Scientist: The target is a Rad60/SUMO-like domain-containing protein from Linum: MAQPEDVEISSGDSGGAGPSQPMIALAIKGQDGEVLHFMVNIHKPIKKLLLNYCQKKLLDLKLLTFLINQRNFDHRKTPAELGLKDRELIVVVMTNYGG

The starting minibinder is: SEEEEEEEEEEEEEELYEELLKELEREMKELFSRYGQTVEYDDDDILVFTPPGGLSDEEREEFLNEMKRIMNRFKNNRSIFEFLKDIYEEVKAQ

In silico complex, binder last:
């Protein structure tokens, strides 16, 4: 059986990930330009990663917007459910409440 | 049967992958600590790498040479190799 080794929620083989690996690489880039690099389980809700990032940066999750390819995403979903590929970049911006 | 044999191999690969991640953490933690940085394994679900910044040219060359050595150890795992390469290129571009 082919096993997930890419970030596109594929169980098949790909050039982005090795076989039989439940972990993917994700990077989070803050507005200060600092990038933190993570390896996370593709079957765990991504909110855990975002909370870990906020803790390390001393930020409040409620004040931030996380974007993948310039779009919001549901934090309760796993990387697998979101179709994230290996080495995906998450960008952090301050949430705009009033323009 | 081949299906049963593949299931046993898949389970063994998962155990080897876990050992590989522990080795990666150990190697990277040793390197990063020389530059005041951390590698953390949070709740067994998240491995966090904070690459060094503000290195002198000599420190950056030394760091990158050590990264190449570590990357070579993991060259047979494309996901880990490409992950390390991203860190390598980020530090190189500083």
């Amino acid at each position: 059986m082919a096993q997930p080794e890419d970030v596109e929620i594929s169980s098949g083989d790909s050039g982005g990930a090795g076989p039989s690996q439940p972990m993917i690489a994700l990077a989070i880039k803050g507005q200060d330009g600092e990038v933190l690099h993570f390896m996370v389980n593709i079957h765990k809700p991504i909110k855990k990663l975002l909370l870990n990032y906020c803790q390390k940066k001393l930020l409040d999750l409620k004040l931030l917007t996380f974007l993948i390819n310039q779009r919001n995403f549901d934090h309760r979903k796993t990387p697998a459910e979101l179709g994230l590929k290996d080495r995906e970049l998450i960008v952090v911006v301050m949430t705009n409440y009033g323009g | 049967s081949e299906e049963e044999e593949e299931e046993e191999e898949e389970e063994e690969e998962e155990e080897l992958y876990e050992e590989l991640l522990k080795e990666l953490e150990r190697e990277m933690k040793e390197l990063f600590s020389r530059y005041g940085q951390t590698v953390e394994y949070d709740d067994d679900d998240i491995l966090v790498f904070t690459p060094p910044g503000g290195l002198s040219d000599e420190e950056r060359e030394e760091f990158l040479n050590e990264m190449k050595r570590i990357m070579n150890r993991f060259k047979n795992n494309r996901s880990i190799f490409e992950f390390l390469k991203d860190i390598y290129e980020e530090v190189k571009a500083q």

Where do they meet?

Colleague: The binder's second strand pairs with the target strand carrying His37, Phe38 and Met39. Its first helix lies against target Gln21 to Met23, and its third reaches His37 and Arg87. Binder carboxylates face target Lys44, Lys48 and Lys56. All structures and binding changes here are computed predictions, not measurements.

Scientist: Take V48H with S79L. Val48, in the pairing strand, touches target Phe38 and Lys56; Ser79, in the third helix, hydrogen-bonds to target Gln21 and Asp86.

Colleague: This mutant is predicted to impair binding. His48 keeps valine's partners, while Leu79 trades hydrogen bonds for contact with target Met23, Ile24, Met39 and Asp86. Either substitution could be responsible.

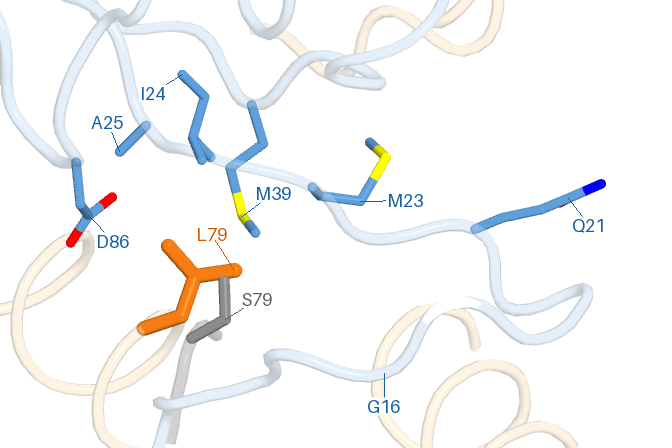
S79L near target Met23, Ile24 and Met39, with the old side chain gray, the new orange and target residues blue. Here and below, any dashes link polar atoms that lie close in one sampled model; the text goes by what most predictions agree on, which may be fewer bonds.

Scientist: What about E40S, D45N and E90K? Glu40 forms a salt bridge with target Lys56, Asp45 with Lys44 and Lys48, and Glu90 meets target Val35 and His37.

Colleague: The combination is computed to be strongly unfavorable, with no reliable placement on the target. Removing three negative charges and adding a positive one probably suits this lysine-rich site poorly.

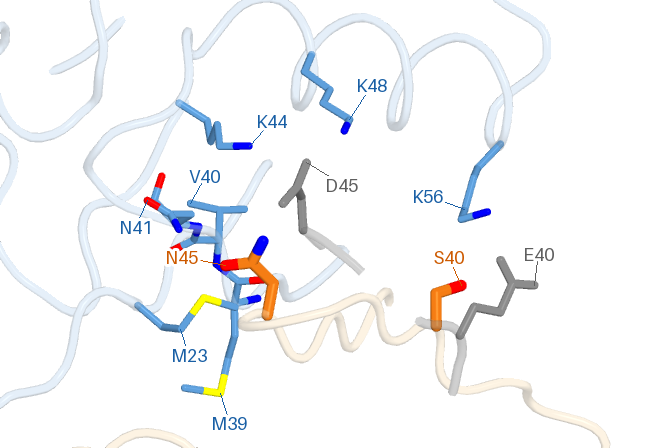
D45N and E40S, overlaid on the earlier pose, near target Lys44, Lys48 and Lys56.

Scientist: And E40P, F83H and E90S? Besides those glutamates, this replaces third-helix Phe83, which rests against target Ala25, His37 and Met39.

Colleague: They are predicted to impair binding, and the pose is again uncertain. Proline may disrupt the first strand and histidine is more polar than phenylalanine, but the effects can't be separated.

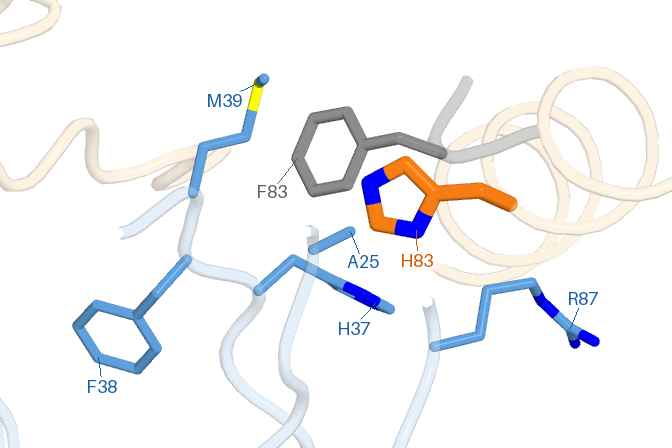
F83H beside target Ala25, His37 and Met39.

Scientist: Suppose S79L comes with I46L. Strand residue Ile46 touches target Phe38, Val40, Lys48 and Asn52.

Colleague: That pair is computed to be favorable and becomes the working design. The pose shifts: Leu46 makes a backbone hydrogen bond with target Met39, and Leu79 contacts Met23, Ile24 and Met39. Adjusted strand pairing and added hydrophobic contact may both contribute.

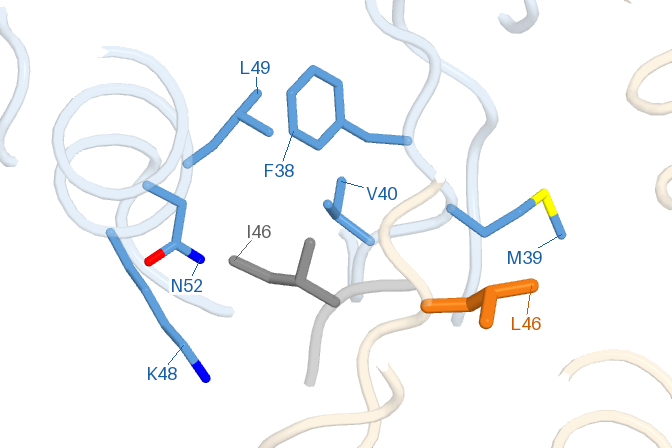
I46L among target Phe38, Met39 and Val40.

Scientist: Now V48A alone? In this pose, Val48's backbone hydrogen-bonds to target His37.

Colleague: On this background it is predicted to impair binding. Ala48 touches target Phe38, and binder Asp43 loses its salt bridges to target Lys44 and Lys48, which may be the cost.

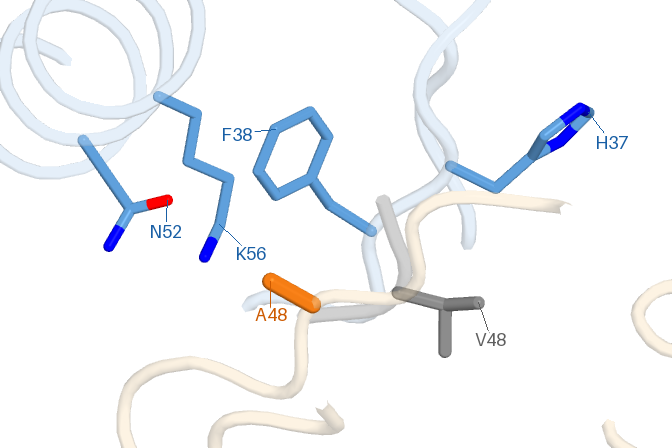
V48A near target His37 and Phe38.

Scientist: Consider L21M and G53R. First-helix Leu21 touches target Met23; loop residue Gly53 has no consistent partner.

Colleague: Predicted binding is essentially unchanged, so neither is kept. In a shifted pose, Met21 meets target Met39 and Arg53 reaches Glu34, but binder Asp43 loses target Lys44. Gains and losses may cancel.

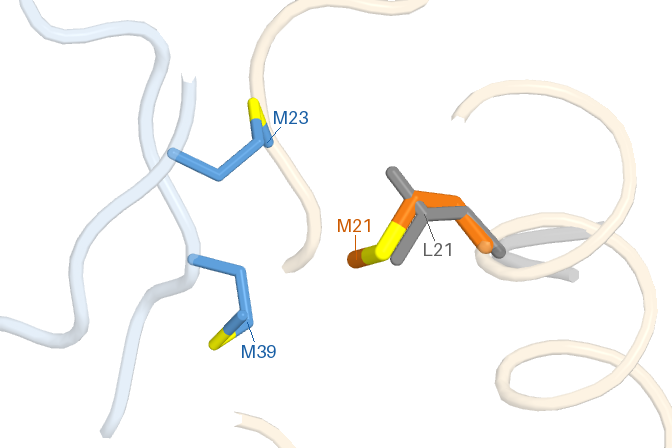
L21M beside target Met23 and Met39.

Scientist: How about L47F, E82R and F83I? Leu47 touches target Phe38, Glu82 pairs with target Arg87, and Phe83 contacts target Ala25 and His37 through Met39.

Colleague: Together they are computed to be unfavorable. The pose moves, Phe47 pairs with target Met39, and Arg82 switches to target Asp86. Ile83 lacks the contact with target Phe38, perhaps filling that hydrophobic patch less well, though binder Asp43 also loses its salt bridges.

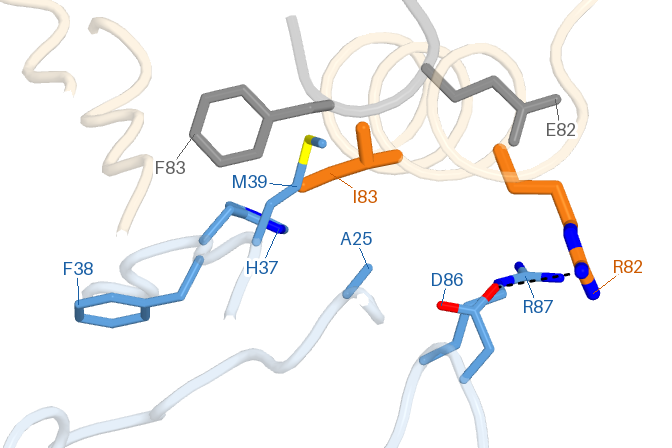
F83I and E82R near target Phe38, Asp86 and Arg87.

Scientist: Then T50I with E90V? Thr50, in the pairing strand, hydrogen-bonds to the backbone of target Val35, and Glu90 to target His37.

Colleague: These are predicted to impair binding severely. Ile50 lies against target Leu36, and Val90 only grazes His37. Neither side chain can hydrogen-bond, so lost polar anchoring is a plausible cause.

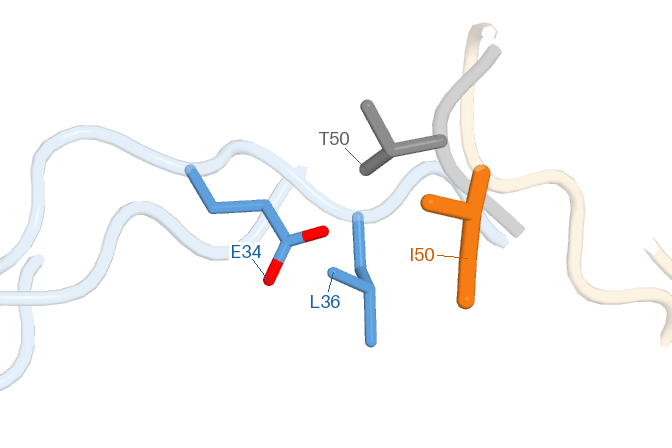
T50I near target Glu34 and Leu36, with the old binder overlaid on the new pose.

Scientist: Take E18F, L47M and G53R. First-helix Glu18, like Gly53, has no regular contact, and Leu47 touches target Phe38.

Colleague: This mutant is predicted to improve binding, and all three enter the working design. Phe18 rests on target Pro22, Met47 pairs with Met39's backbone, and Arg53 contacts target Glu34 while hydrogen-bonding to Asp32's backbone. The interface seems to extend at both ends, though no substitution earns individual credit.

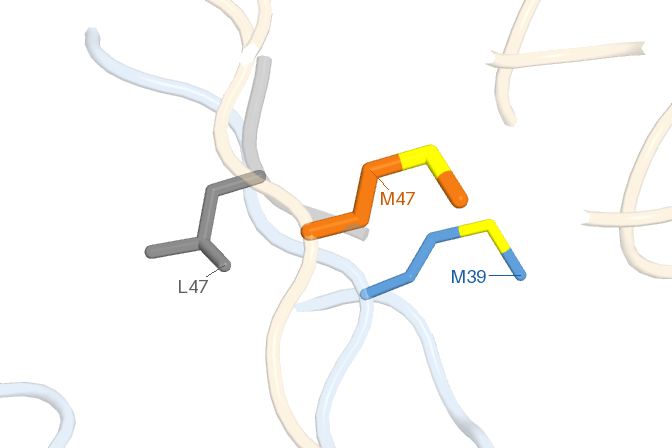
L47M beside target Met39, with the old binder overlaid on the new pose.

Scientist: What does L46W do? Leu46 now sits among target Phe38, Val40, Leu49 and Asn52.

Colleague: It is computed to be unfavorable. Trp46 retains only Val40 and Asn52, and the binder's first helix loses contacts with target Pro22 and Met39. The indole is probably too bulky for this pocket.

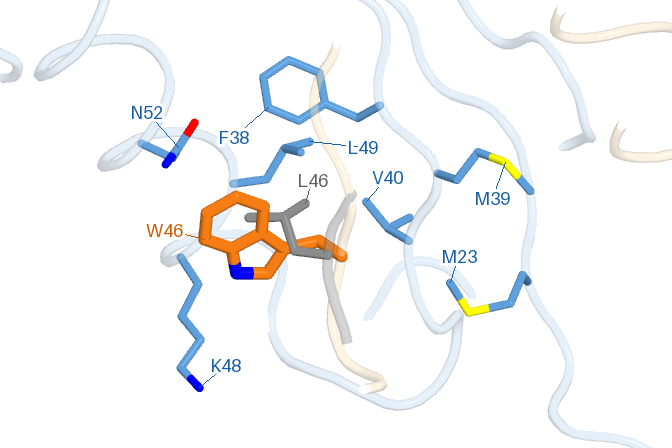
L46W among target Phe38, Val40, Leu49 and Asn52.

Scientist: And Y17L? Tyr17, in the first helix, covers target Gln21, Pro22 and Met23.

Colleague: The effect is computed to be neutral, so tyrosine stays. Leu17 keeps Pro22 and Met23, and binder Phe18 moves from Pro22 to Met23. Nonpolar contact may be enough here.

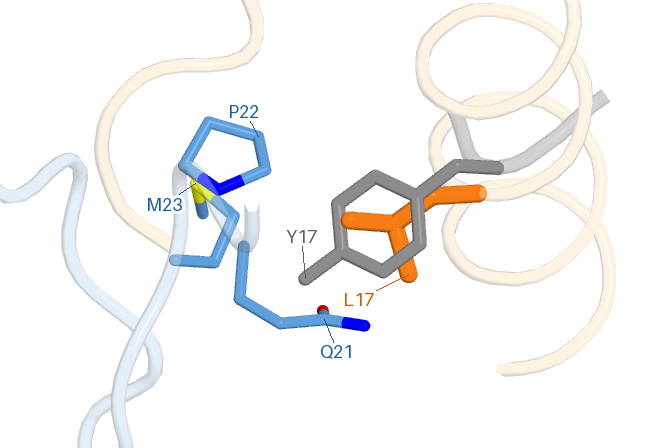
Y17L near target Gln21, Pro22 and Met23, with the old binder overlaid on the new pose.

Scientist: What about V48A on the present working design, where Val48 touches target Phe38 and Lys56?

Colleague: Here it is predicted to improve binding, and it is carried forward. Ala48 touches only Phe38, and binder Leu46 loses target Val40, so the contacts don't explain the gain. The reversal suggests that this position depends on the surrounding sequence and pose.

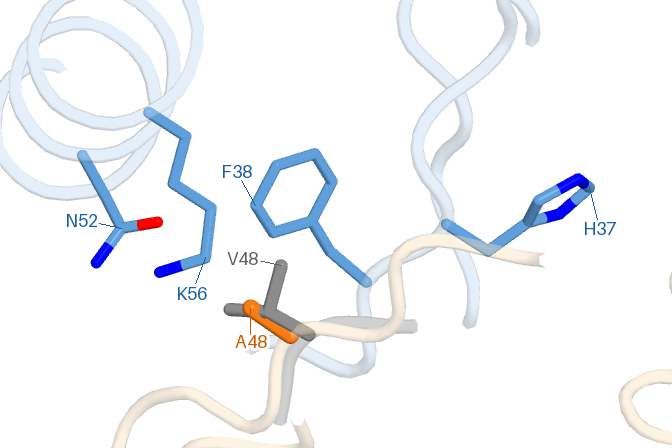
V48A near target Phe38 and Lys56.

Scientist: Suppose Y17L comes with P51V and R78K. Tyr17 still covers the same target loop, Pro51 follows the pairing strand and touches target His37, and third-helix Arg78 has no lasting contact.

Colleague: The set is computed to be unfavorable. Leu17 keeps only target Pro22, Val51 scarcely reaches His37, and Lys78 stays unengaged. Since Y17L alone is neutral on the earlier background, losing proline's rigidity and contact is a suspect, though unproven.

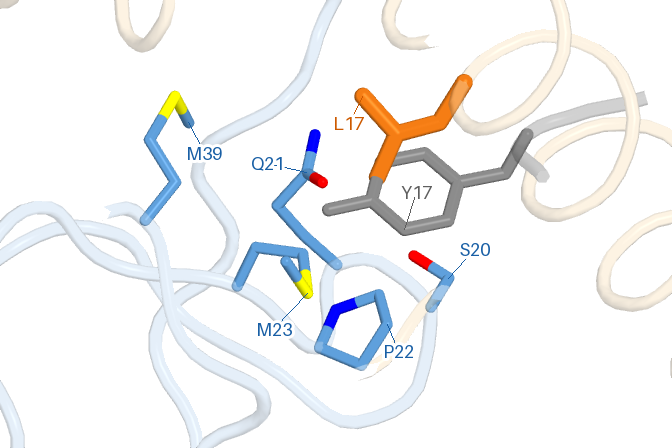
Y17L beside target Gln21, Pro22 and Met23.

Scientist: How do E40Y, F49H and E82D fare? The glutamates pair with target Lys56 and Arg87, while Phe49 lies against target His37 and hydrogen-bonds to its backbone.

Colleague: They are predicted to impair binding greatly. The pose shifts, Tyr40 meets target Asn52, His49 only brushes Leu36 and His37, and the shorter Asp82 hardly reaches Arg87. Weakening strand pairing and salt bridges together likely accounts for it.

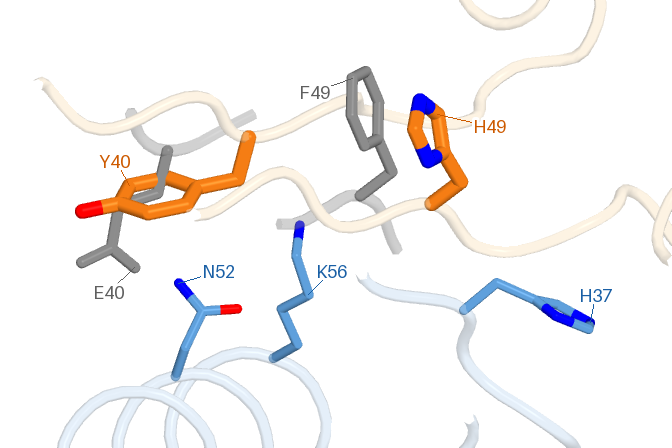
F49H and E40Y near target His37, Asn52 and Lys56.

Scientist: And F83Y? Phe83 is still against target Ala25, His37, Phe38 and Met39.

Colleague: That substitution is computed to be highly unfavorable. Tyr83 keeps those partners and even adds a hydrogen bond to the backbone of target His37, so the contacts alone don't explain it. Burying a hydroxyl may cost more than the bond repays.

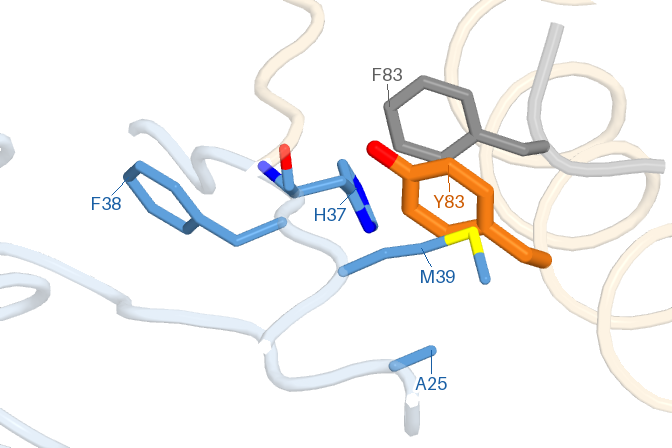
F83Y among target Ala25, His37, Phe38 and Met39.

Scientist: What about E14R? Glu14, in the first helix, only skims target Ser20.

Colleague: Predicted binding stays about the same, and it isn't kept. Arg14 touches target Ser20 and hydrogen-bonds to Pro19's backbone, but such peripheral contacts may be worth little.

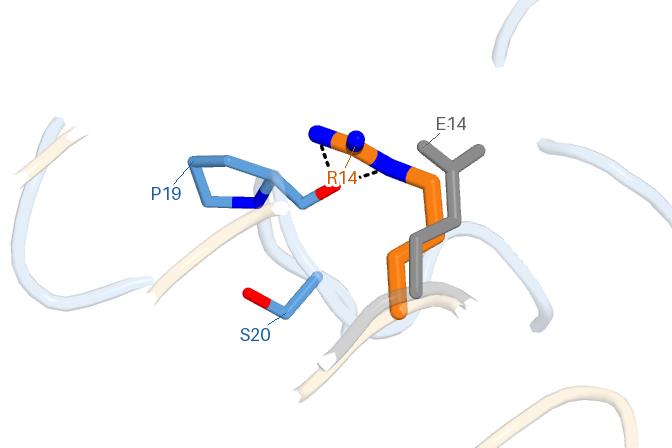
E14R near target Pro19 and Ser20.

Scientist: Which design comes out best overall?

Colleague: The one carrying E18F, I46L, L47M, V48A, G53R and S79L. It is predicted to bind far better than the start, with a confidently modelled interface: SEEEEEEEEEEEEEELYFELLKELEREMKELFSRYGQTVEYDDDDLMAFTPPRGLSDEEREEFLNEMKRIMNRFKNNRLIFEFLKDIYEEVKAQ

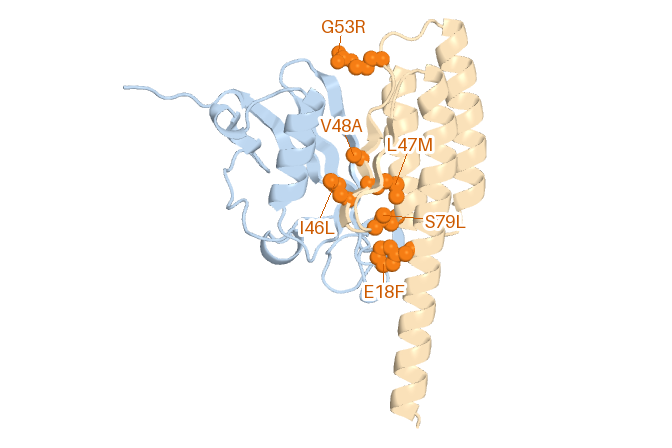
The final complex, with the target pale blue, the binder pale orange and side chains that differ from the start as orange spheres.

Scientist: So what does this target want from a binder?

Colleague: The predictions favor a strand paired with target His37 and Met39 through binder Phe49 and Met47, with leucine at 46 and, in this setting, alanine at 48. Binder position 83 suits phenylalanine, flanked by hydrophobic Leu79. Position 17 accepts tyrosine or leucine, while Phe18 and Arg53 extend the edges.

They also favor keeping binder Glu40, Asp45 and Glu82 opposite the target's lysines and Arg87, and hydrogen-bonding side chains at 50 and 90, although that evidence comes from combined substitutions. The clearest things to avoid are tryptophan's bulk at binder position 46 and tyrosine's hydroxyl at 83.